Engineer: The target is the small ribosomal subunit protein eS24 from a Micrarchaeota archaeon, or possibly one domain of it. The site spans strands, part of a helix and nearby loops.

The target sequence: MEFKIIEKKENALLERTEVKAEISFSAATPSTKEMRDTIVQKLGCNPDLMVISKAEPRFGQKAMTVRAHIYKAPEQLKRVEEAHVLKSNGVGQQAPKEEAPAEEKKE

The starting nanobody, numbered sequentially along its chain: DVQLVESGGGLVQPGGSLRLSCAYSGSGYRINEMDWYRQAPGKERELVAGIDVQSSSYADSTNYADSVKGRFTISRDSAKNTVYLQMNSLKPEDTAVYYCNALASRYGGVYMYWGQGTQVTVSS

Here is the predicted structure of the unmutated complex.
Amino acid sequence: MEFKIIEKKENALLERTEVKAEISFSAATPSTKEMRDTIVQKLGCNPDLMVISKAEPRFGQKAMTVRAHIYKAPEQLKRVEEAHVLKSNGVGQQAPKEEAPAEEKKE
Amino acid sequence: DVQLVESGGGLVQPGGSLRLSCAYSGSGYRINEMDWYRQAPGKERELVAGIDVQSSSYADSTNYADSVKGRFTISRDSAKNTVYLQMNSLKPEDTAVYYCNALASRYGGVYMYWGQGTQVTVSS
Repeated sequence: MEFKIIEKKENALLERTEVKAEISFSAATPSTKEMRDTIVQKLGCNPDLMVISKAEPRFGQKAMTVRAHIYKAPEQLKRVEEAHVLKSNGVGQQAPKEEAPAEEKKE
Repeated sequence: DVQLVESGGGLVQPGGSLRLSCAYSGSGYRINEMDWYRQAPGKERELVAGIDVQSSSYADSTNYADSVKGRFTISRDSAKNTVYLQMNSLKPEDTAVYYCNALASRYGGVYMYWGQGTQVTVSS
């Protein structure tokens, strides 16, 4: 499976890096998990900060054009991305951990 | 931080050649992609060429803008932490400030870094 970055952009308003890439394959169309694992490996990103927002097959080719968003924080990712994108990327599959008590509430 | 140092710009006549260099460093960063961008006066900055610098087992993955295919070649020397842009058959429309850009990761975050730019002038 080959991975080529076609475009990249910093989106300061949404606090994310946006990457458009082509994934080429020789056999069956890769699953979302397979594409995610490839992107995480190639970009060295934390999988909890990354979503595939769009994946489109290329006509007449064994290739996908993918758009990925890599956020600066998981809170921003959850705030900005649509629910169906979060679900397809497995965001929220981990149990939340209550480690931030509200000791410093007011000021 | 990631540091990028460009060199090799200058004045050249149409049909001529130049080779740009970008030395990169970044203690604690994984450099994933190195790109050359250019910005001509009054235009937006555009991607010229890019290379995956982490592939050690295969030919490096490269991408080119249509306007430079067949004339420009991006390459790297991993021993020197340097990428090159060989620019052949230069045209007046190639006149621009050329910027080195890195896509790097650290602690799972992904960041873009820019060099200061080097001027390329193709005089007609």

Analyst: Every structure and effect on binding here is computed, with nothing measured in an assay.

Engineer: Take the binder mutations Glu33Asn, Leu103Ile, Gly108Pro and Tyr111Gln. The original residues meet the target's Ile5, Lys8, Asn46 and, faintly, Lys72, respectively. Is this variant worth pursuing?

Analyst: No, it is predicted to bind worse. Asn33 gains a hydrogen bond to Lys8, and Pro108 packs against Asn46 and Leu49. However, binder Asp52 loses its salt bridge to Lys42, and two hydrogen bonds to target backbone disappear, which may outweigh the gains.

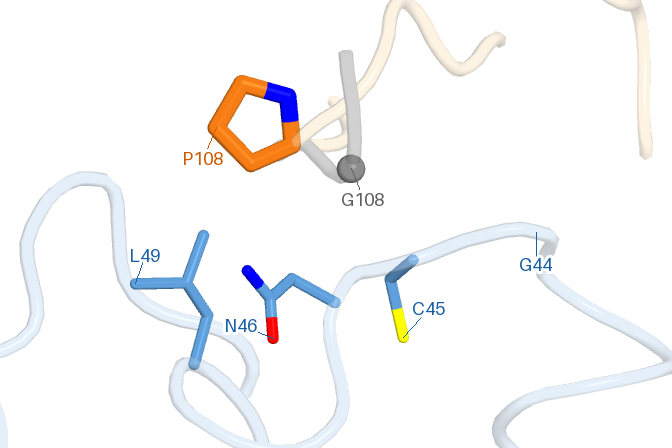
Gly108Pro near target Asn46 and Leu49, with the old side chain gray, the new one orange and target residues blue. Here and below, any dashes link polar atoms that lie close in one sampled model; some don't hold up in repeat predictions, and the text doesn't count them.

Engineer: Next come Asn32His, Gly108Tyr and Gly109Gln. Asn32 bonds to target Leu43, Gly108 pairs backbones with Asn46, and Gly109 grazes Leu49. How does affinity compare with the start?

Analyst: Predicted affinity falls short. His32 adds a bond to the Lys42 backbone, Gln109 adds one to the Lys72 backbone, and Tyr108 leans on Asn46. Binder Ser105 lets go of Gly44, though, so the CDR3 loop may sit less well.

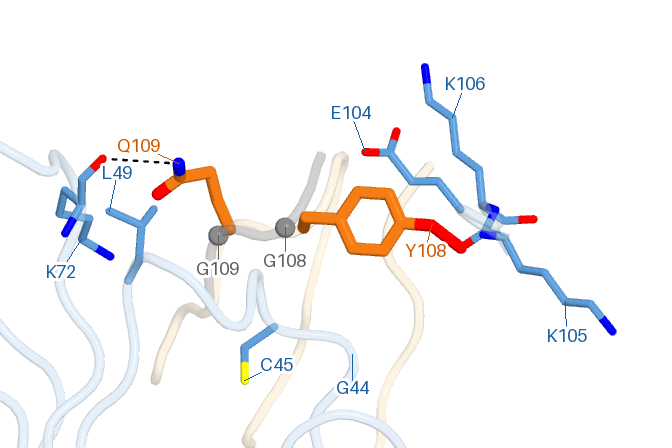
Gly108Tyr and Gly109Gln near target Cys45, Leu49 and Lys72.

Engineer: Consider Tyr58Asp, Val110Pro and Met112Gln. Tyr58 has no lasting contact, Val110 touches target Cys45 and Ile70 and bonds to Lys72, and Met112 covers Lys8 through Glu10 and Thr17. Do they hurt or help?

Analyst: They hurt predicted binding badly, and no reliable pose emerges. Proline lacks an amide hydrogen, which could break the backbone bond to Lys72, and glutamine makes a greasy contact polar.

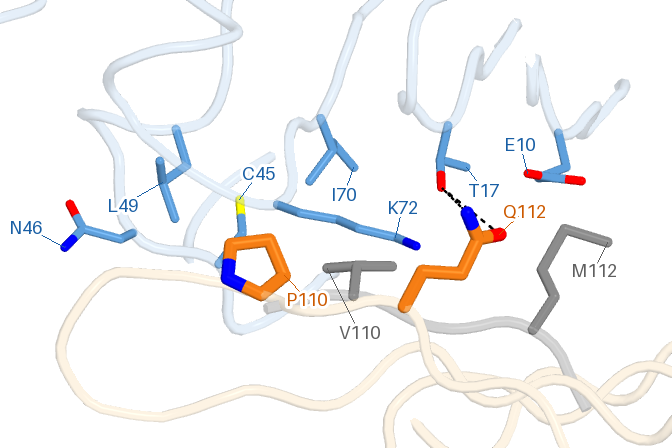
Val110Pro and Met112Gln near target Thr17, Ile70 and Lys72.

Engineer: Predict complex formation with Arg30Tyr, Ser105Leu, Gly108Ile and Gly109Ile. Arg30 and Ser105 bond to target backbone between Gln41 and Gly44, while the glycines lie by Asn46 and Leu49.

Analyst: It is predicted to be strongly disfavoured, with no trustworthy placement. Leucine may be too large beside Gly44, and consecutive isoleucines may restrict the loop.

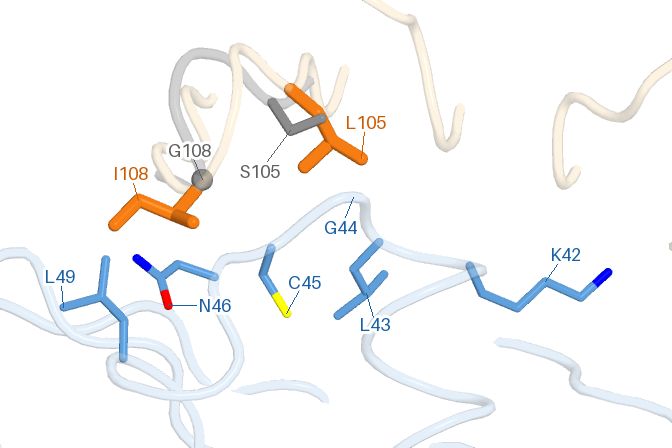
Gly108Ile and Ser105Leu on the earlier pose, near target Gly44 and Asn46.

Engineer: Are Arg30Gln, Asp35Trp, Ser105Asn and Met112Tyr worth pursuing? Asp35 forms a salt bridge with target Lys8, which Met112 also touches. Arg30 and Ser105 hold the backbone around the helix end.

Analyst: No, predicted binding is much worse, and the pose is uncertain. Tryptophan removes a countercharge for Lys8, and two aromatic rings could crowd that lysine.

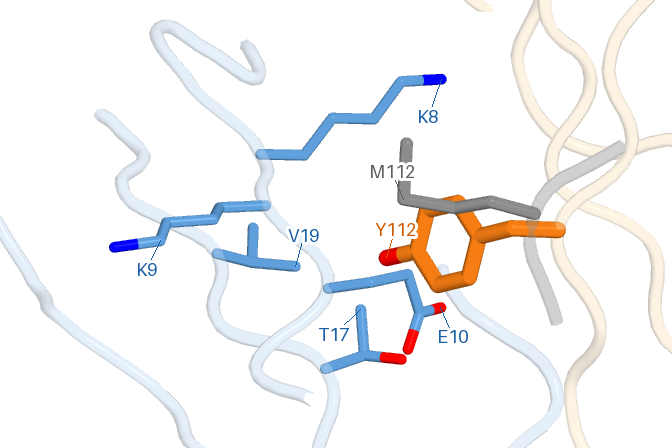
Met112Tyr on the earlier pose, near target Lys8, Glu10 and Thr17.

Engineer: How do Asp35Gly, Gly108Ala and Met112Gln compare with the start? Asp35 and Met112 flank target Lys8, and Gly108 bonds to Asn46.

Analyst: They fall far short in the prediction, giving no dependable complex. These mutations add little bulk, so losing both charge pairing and nonpolar cover at Lys8 is a likelier cause than crowding.

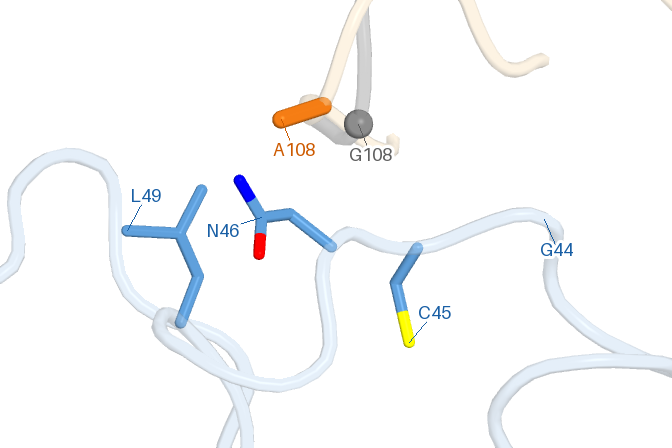
Gly108Ala on the earlier pose, near target Cys45 and Asn46.

Engineer: Say whether Asn32Asp, Asp35Tyr, Asn101Lys and Gly108Lys hurt or help. Asn32 bonds to target Leu43, Asp35 and Asn101 to Lys8, and Gly108 to Asn46.

Analyst: They are expected to hurt greatly, and the binder has no clear position. Lys8 would lose its acidic partner and gain a positive neighbour, probably a repulsive arrangement.

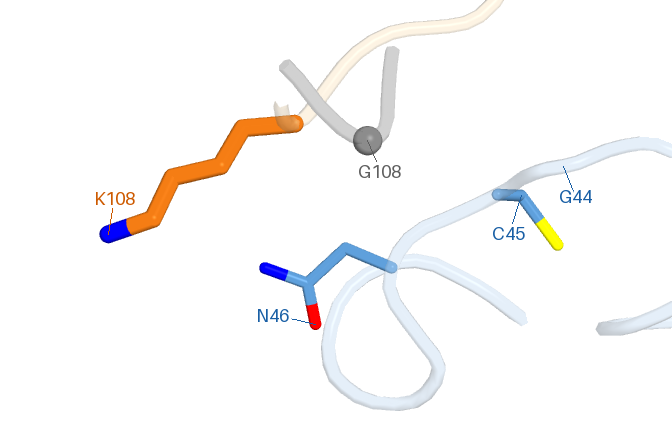
Gly108Lys on the earlier pose, near target Gly44, Cys45 and Asn46.

Engineer: What happens to complex formation with Glu33Phe, Tyr58Asp and Gly108Met? Glu33 rests on target Ile5, Tyr58 has no regular partner, and Gly108 pairs with Asn46.

Analyst: It is predicted to be strongly favoured, making this the best design so far. Phe33 packs against Phe3, Ile5, Lys42 and Leu43, a largely nonpolar patch that should suit a ring better than a carboxylate. Met108 keeps the backbone bond and adds packing on Cys45 and Asn46, while Asp58 stays unengaged. Either packing gain could be responsible.

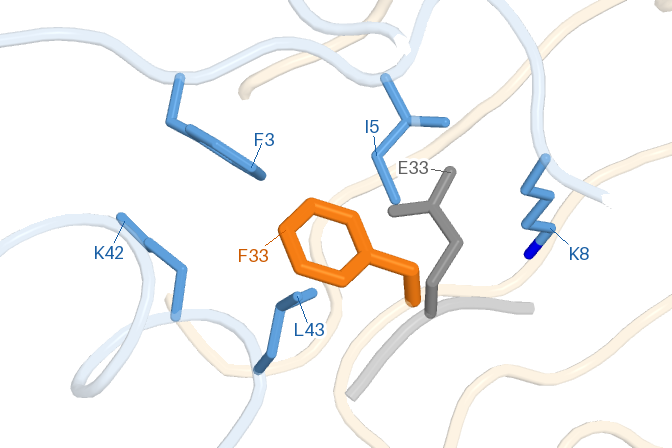
Glu33Phe near target Phe3, Ile5, Lys42 and Leu43.

Engineer: On that design, are Arg30Asn, Asp52Tyr and Val110Ile worth pursuing? Arg30 now only brushes target Gly44, Asp52 pairs with Lys42, and Val110 touches Cys45 and Ile70.

Analyst: Yes, predicted binding improves, and all three carry forward. Ile110 also reaches Thr17, Tyr52 trades the salt bridge for packing on Lys42, and Asn30 makes no lasting contact. The extra nonpolar contact may explain the gain.

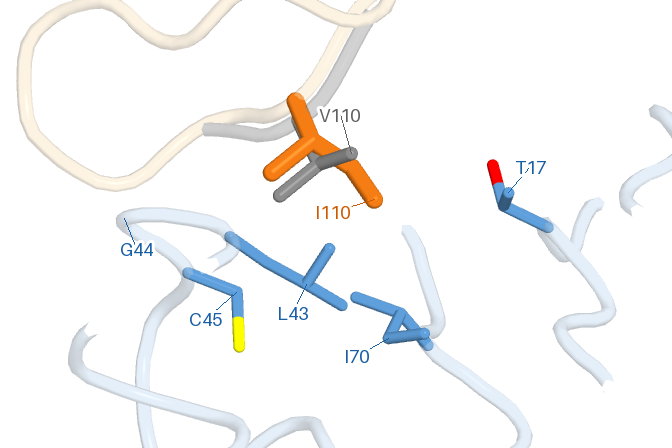
Val110Ile near target Thr17, Cys45 and Ile70.

Engineer: How do Asn32Thr, Leu103Tyr and Ile110Val compare with the best design so far? Asn32 bonds to target Leu43, Leu103 lies on Lys8, and Ile110 touches Thr17, Cys45 and Ile70.

Analyst: Predicted affinity is far lower, with no convincing pose. Valine already fitted position 110 earlier, so suspicion falls on the other two, perhaps tyrosine crowding Lys8.

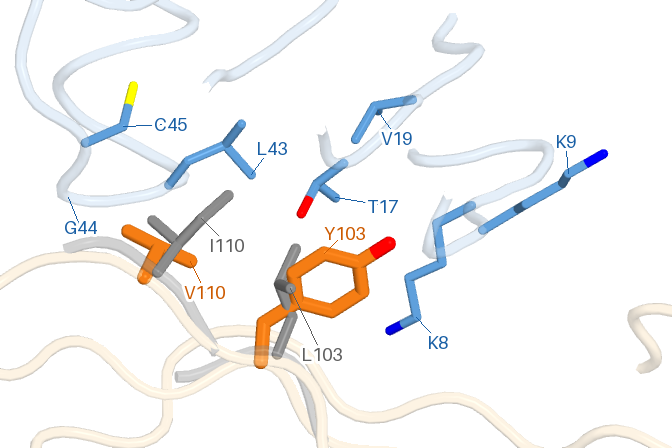
Ile110Val and Leu103Tyr on the earlier pose, near target Lys8 and Cys45.

Engineer: Do Asn30Arg, Ile110Val and Met112Asp hurt or help? Asn30 is unengaged, Ile110 sits against target Cys45 and Ile70, and Met112 spans Lys8 through Glu10.

Analyst: They hurt severely in the prediction, leaving the complex undefined. Two mutations restore starting residues, which points toward Asp112. It would replace a long nonpolar chain with negative charge beside Glu10.

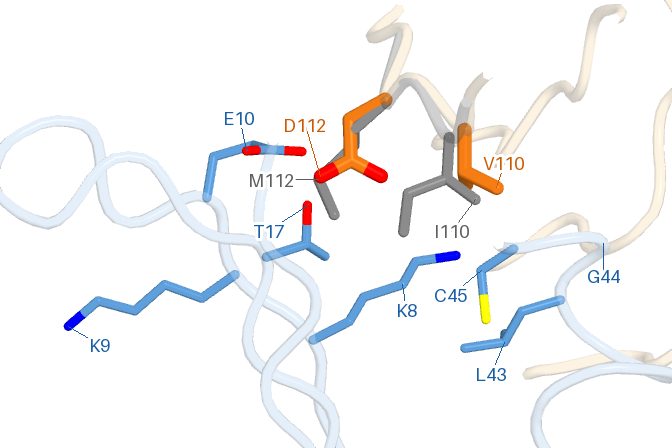
Ile110Val and Met112Asp on the earlier pose, near target Lys8, Glu10 and Thr17.

Engineer: Predict complex formation with Phe33Val, Leu103Met and Ser105Ile. Phe33 occupies the patch around target Ile5, Leu103 touches Lys8, and Ser105 touches Gly44.

Analyst: It is predicted to be heavily disfavoured, without a settled pose. Valine probably cannot span the patch, and isoleucine may not fit against Gly44.

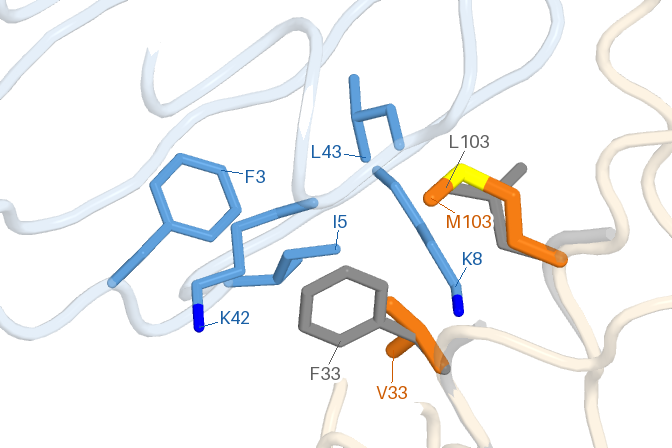
Phe33Val and Leu103Met on the earlier pose, near target Phe3, Ile5 and Lys8.

Engineer: Is a variant with Tyr52Thr, Ala102Pro, Leu103His and Ile110Leu worth pursuing? Tyr52 leans on target Lys42, Ala102 grazes Lys8, Leu103 packs against it, and Ile110 meets Cys45 and Ile70.

Analyst: No, it is expected to bind much worse, and its placement is unreliable. Proline may distort the base of CDR3, while histidine offers Lys8 a more polar surface.

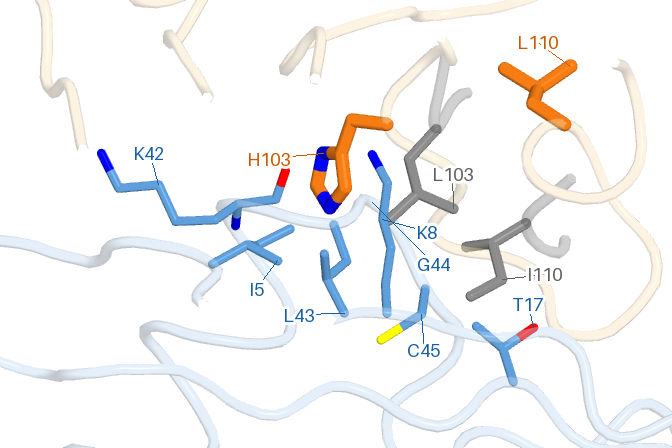
Ile110Leu and Leu103His on the earlier pose, near target Lys8, Thr17 and Cys45.

Engineer: How do Asn101Ile, Ser105Asn and Gly109Ser compare? Asn101 bonds to target Lys8, Ser105 rests on Gly44, and Gly109 skims it.

Analyst: They fall well below the best design so far in predicted affinity, with no credible pose. Isoleucine's side chain cannot accept a hydrogen bond from Lys8, and position 105 may again be too large.

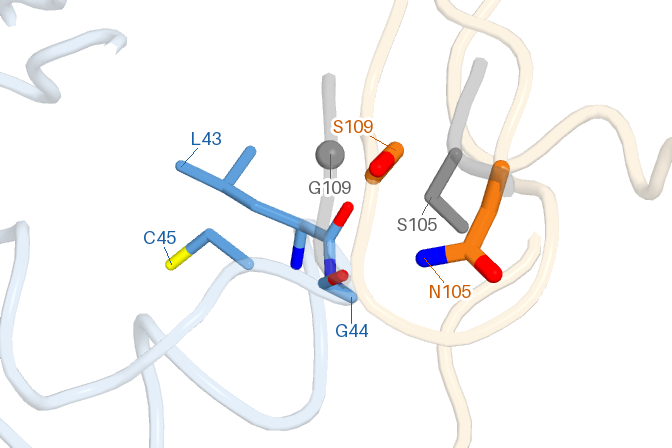
Ser105Asn and Gly109Ser on the earlier pose, near target Leu43, Gly44 and Cys45.

Engineer: Say whether Tyr52Asp, Ser56Thr, Gly109Leu and Ile110Val hurt or help. Tyr52 touches target Lys42, Ser56 has no steady partner, Gly109 skims Gly44, and Ile110 meets Thr17, Cys45 and Ile70.

Analyst: They help predicted binding, and this becomes the best design so far. Asp52 regains the salt bridge, Leu109 and binder Tyr111 pack on Lys72, and Val110 touches Leu43, Cys45 and Ile70. Thr56 remains unengaged. Covering the hydrocarbon stem of Lys72 plausibly contributes. Valine's presence here also suggests it was not the main problem in earlier variants.

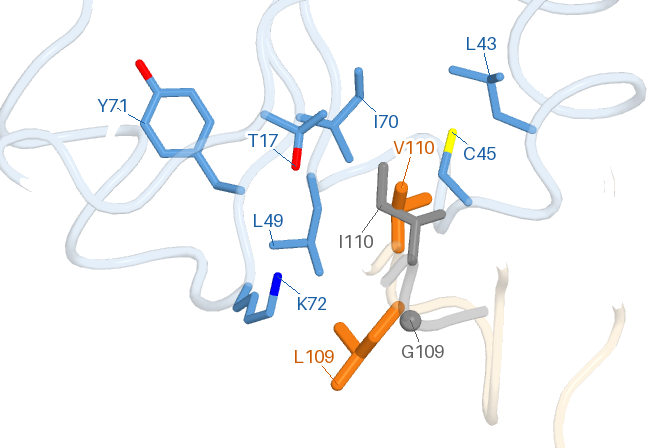
Ile110Val and Gly109Leu near target Leu43, Cys45, Ile70 and Lys72.

Engineer: From there, predict complex formation with Phe33Tyr, Leu109Tyr and Val110Tyr. Phe33 covers the target's Ile5 patch, Leu109 touches Lys72, and Val110 nestles among Leu43, Cys45 and Ile70.

Analyst: It is predicted to be strongly disfavoured, and no firm pose results. Tyr110 may overfill its space, and Tyr33 could bury an unpaired hydroxyl.

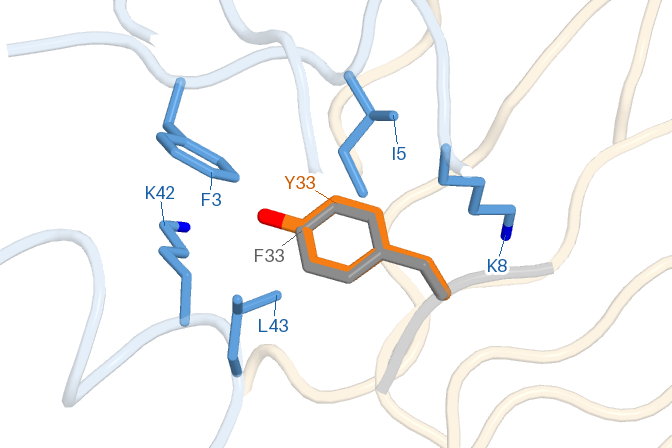
Phe33Tyr on the earlier pose, near target Phe3, Ile5 and Leu43.

Engineer: Are Asn32Gln, Asn101Arg and Ala102Ile worth pursuing? Asn32 now just brushes target Lys42 through Gly44, Asn101 bonds to Lys8, and Ala102 grazes it.

Analyst: No, predicted binding drops sharply, and the pose is unresolved. As with lysine at 101, arginine likely repels Lys8 and forfeits the hydrogen bond.

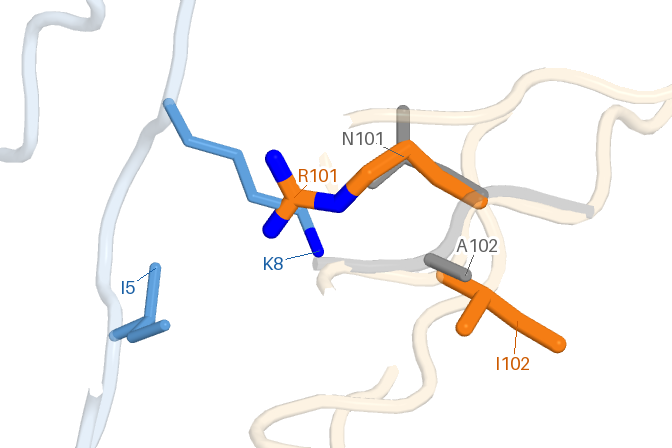
Asn101Arg and Ala102Ile on the earlier pose, near target Ile5 and Lys8.

Engineer: How do Asn32Trp, Phe33Met, Ser105Tyr and Leu109Tyr compare? Asn32 skims target Leu43, Phe33 covers the Ile5 patch, Ser105 meets Gly44, and Leu109 meets Lys72.

Analyst: Predicted affinity falls far short, with no reliable arrangement. Methionine gives up the flat ring at 33, and large aromatics may collide around Gly44, though the cause cannot be isolated.

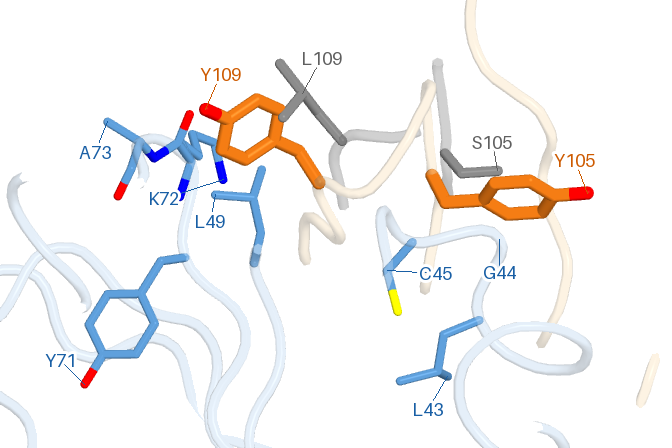
Leu109Tyr and Ser105Tyr on the earlier pose, near target Gly44 and Lys72.

Engineer: Which design is best overall, and what does this target want?

Analyst: The best carries Arg30Asn, Glu33Phe, Ser56Thr, Tyr58Asp, Gly108Met and Gly109Leu. It is predicted to bind far better than the start, with a confidently modelled interface.

Its sequence: DVQLVESGGGLVQPGGSLRLSCAYSGSGYNINFMDWYRQAPGKERELVAGIDVQSTSDADSTNYADSVKGRFTISRDSAKNTVYLQMNSLKPEDTAVYYCNALASRYMLVYMYWGQGTQVTVSS

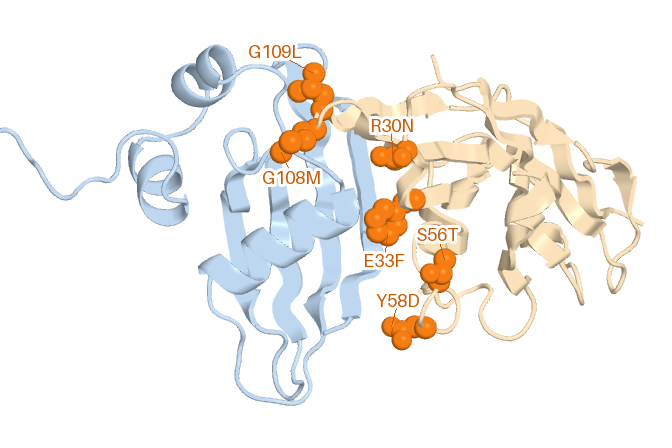
The whole final complex, with the target pale blue, the binder pale orange and side chains differing from the start as orange spheres.

Analyst: The predictions favor surrounding target Lys8 with the binder's acidic Asp35, hydrogen-bonding Asn101 and nonpolar Leu103 and Met112, while framework Tyr37, Leu47 and Asn63 hold the same strand. They favor Phe33 on the Phe3, Ile5 and Leu43 patch, and aspartate or tyrosine at 52 against Lys42. In CDR3, they favor small Ser105 at Gly44, Met108 along Cys45 and Asn46, Leu109 on Lys72, and valine or isoleucine at 110 against Cys45 and Ile70.

They argue against removing Asp35, placing positive charge at 101, enlarging 105, putting proline or tyrosine at 110, or making 112 polar. Because the mutations always come in groups, each preference remains an inference.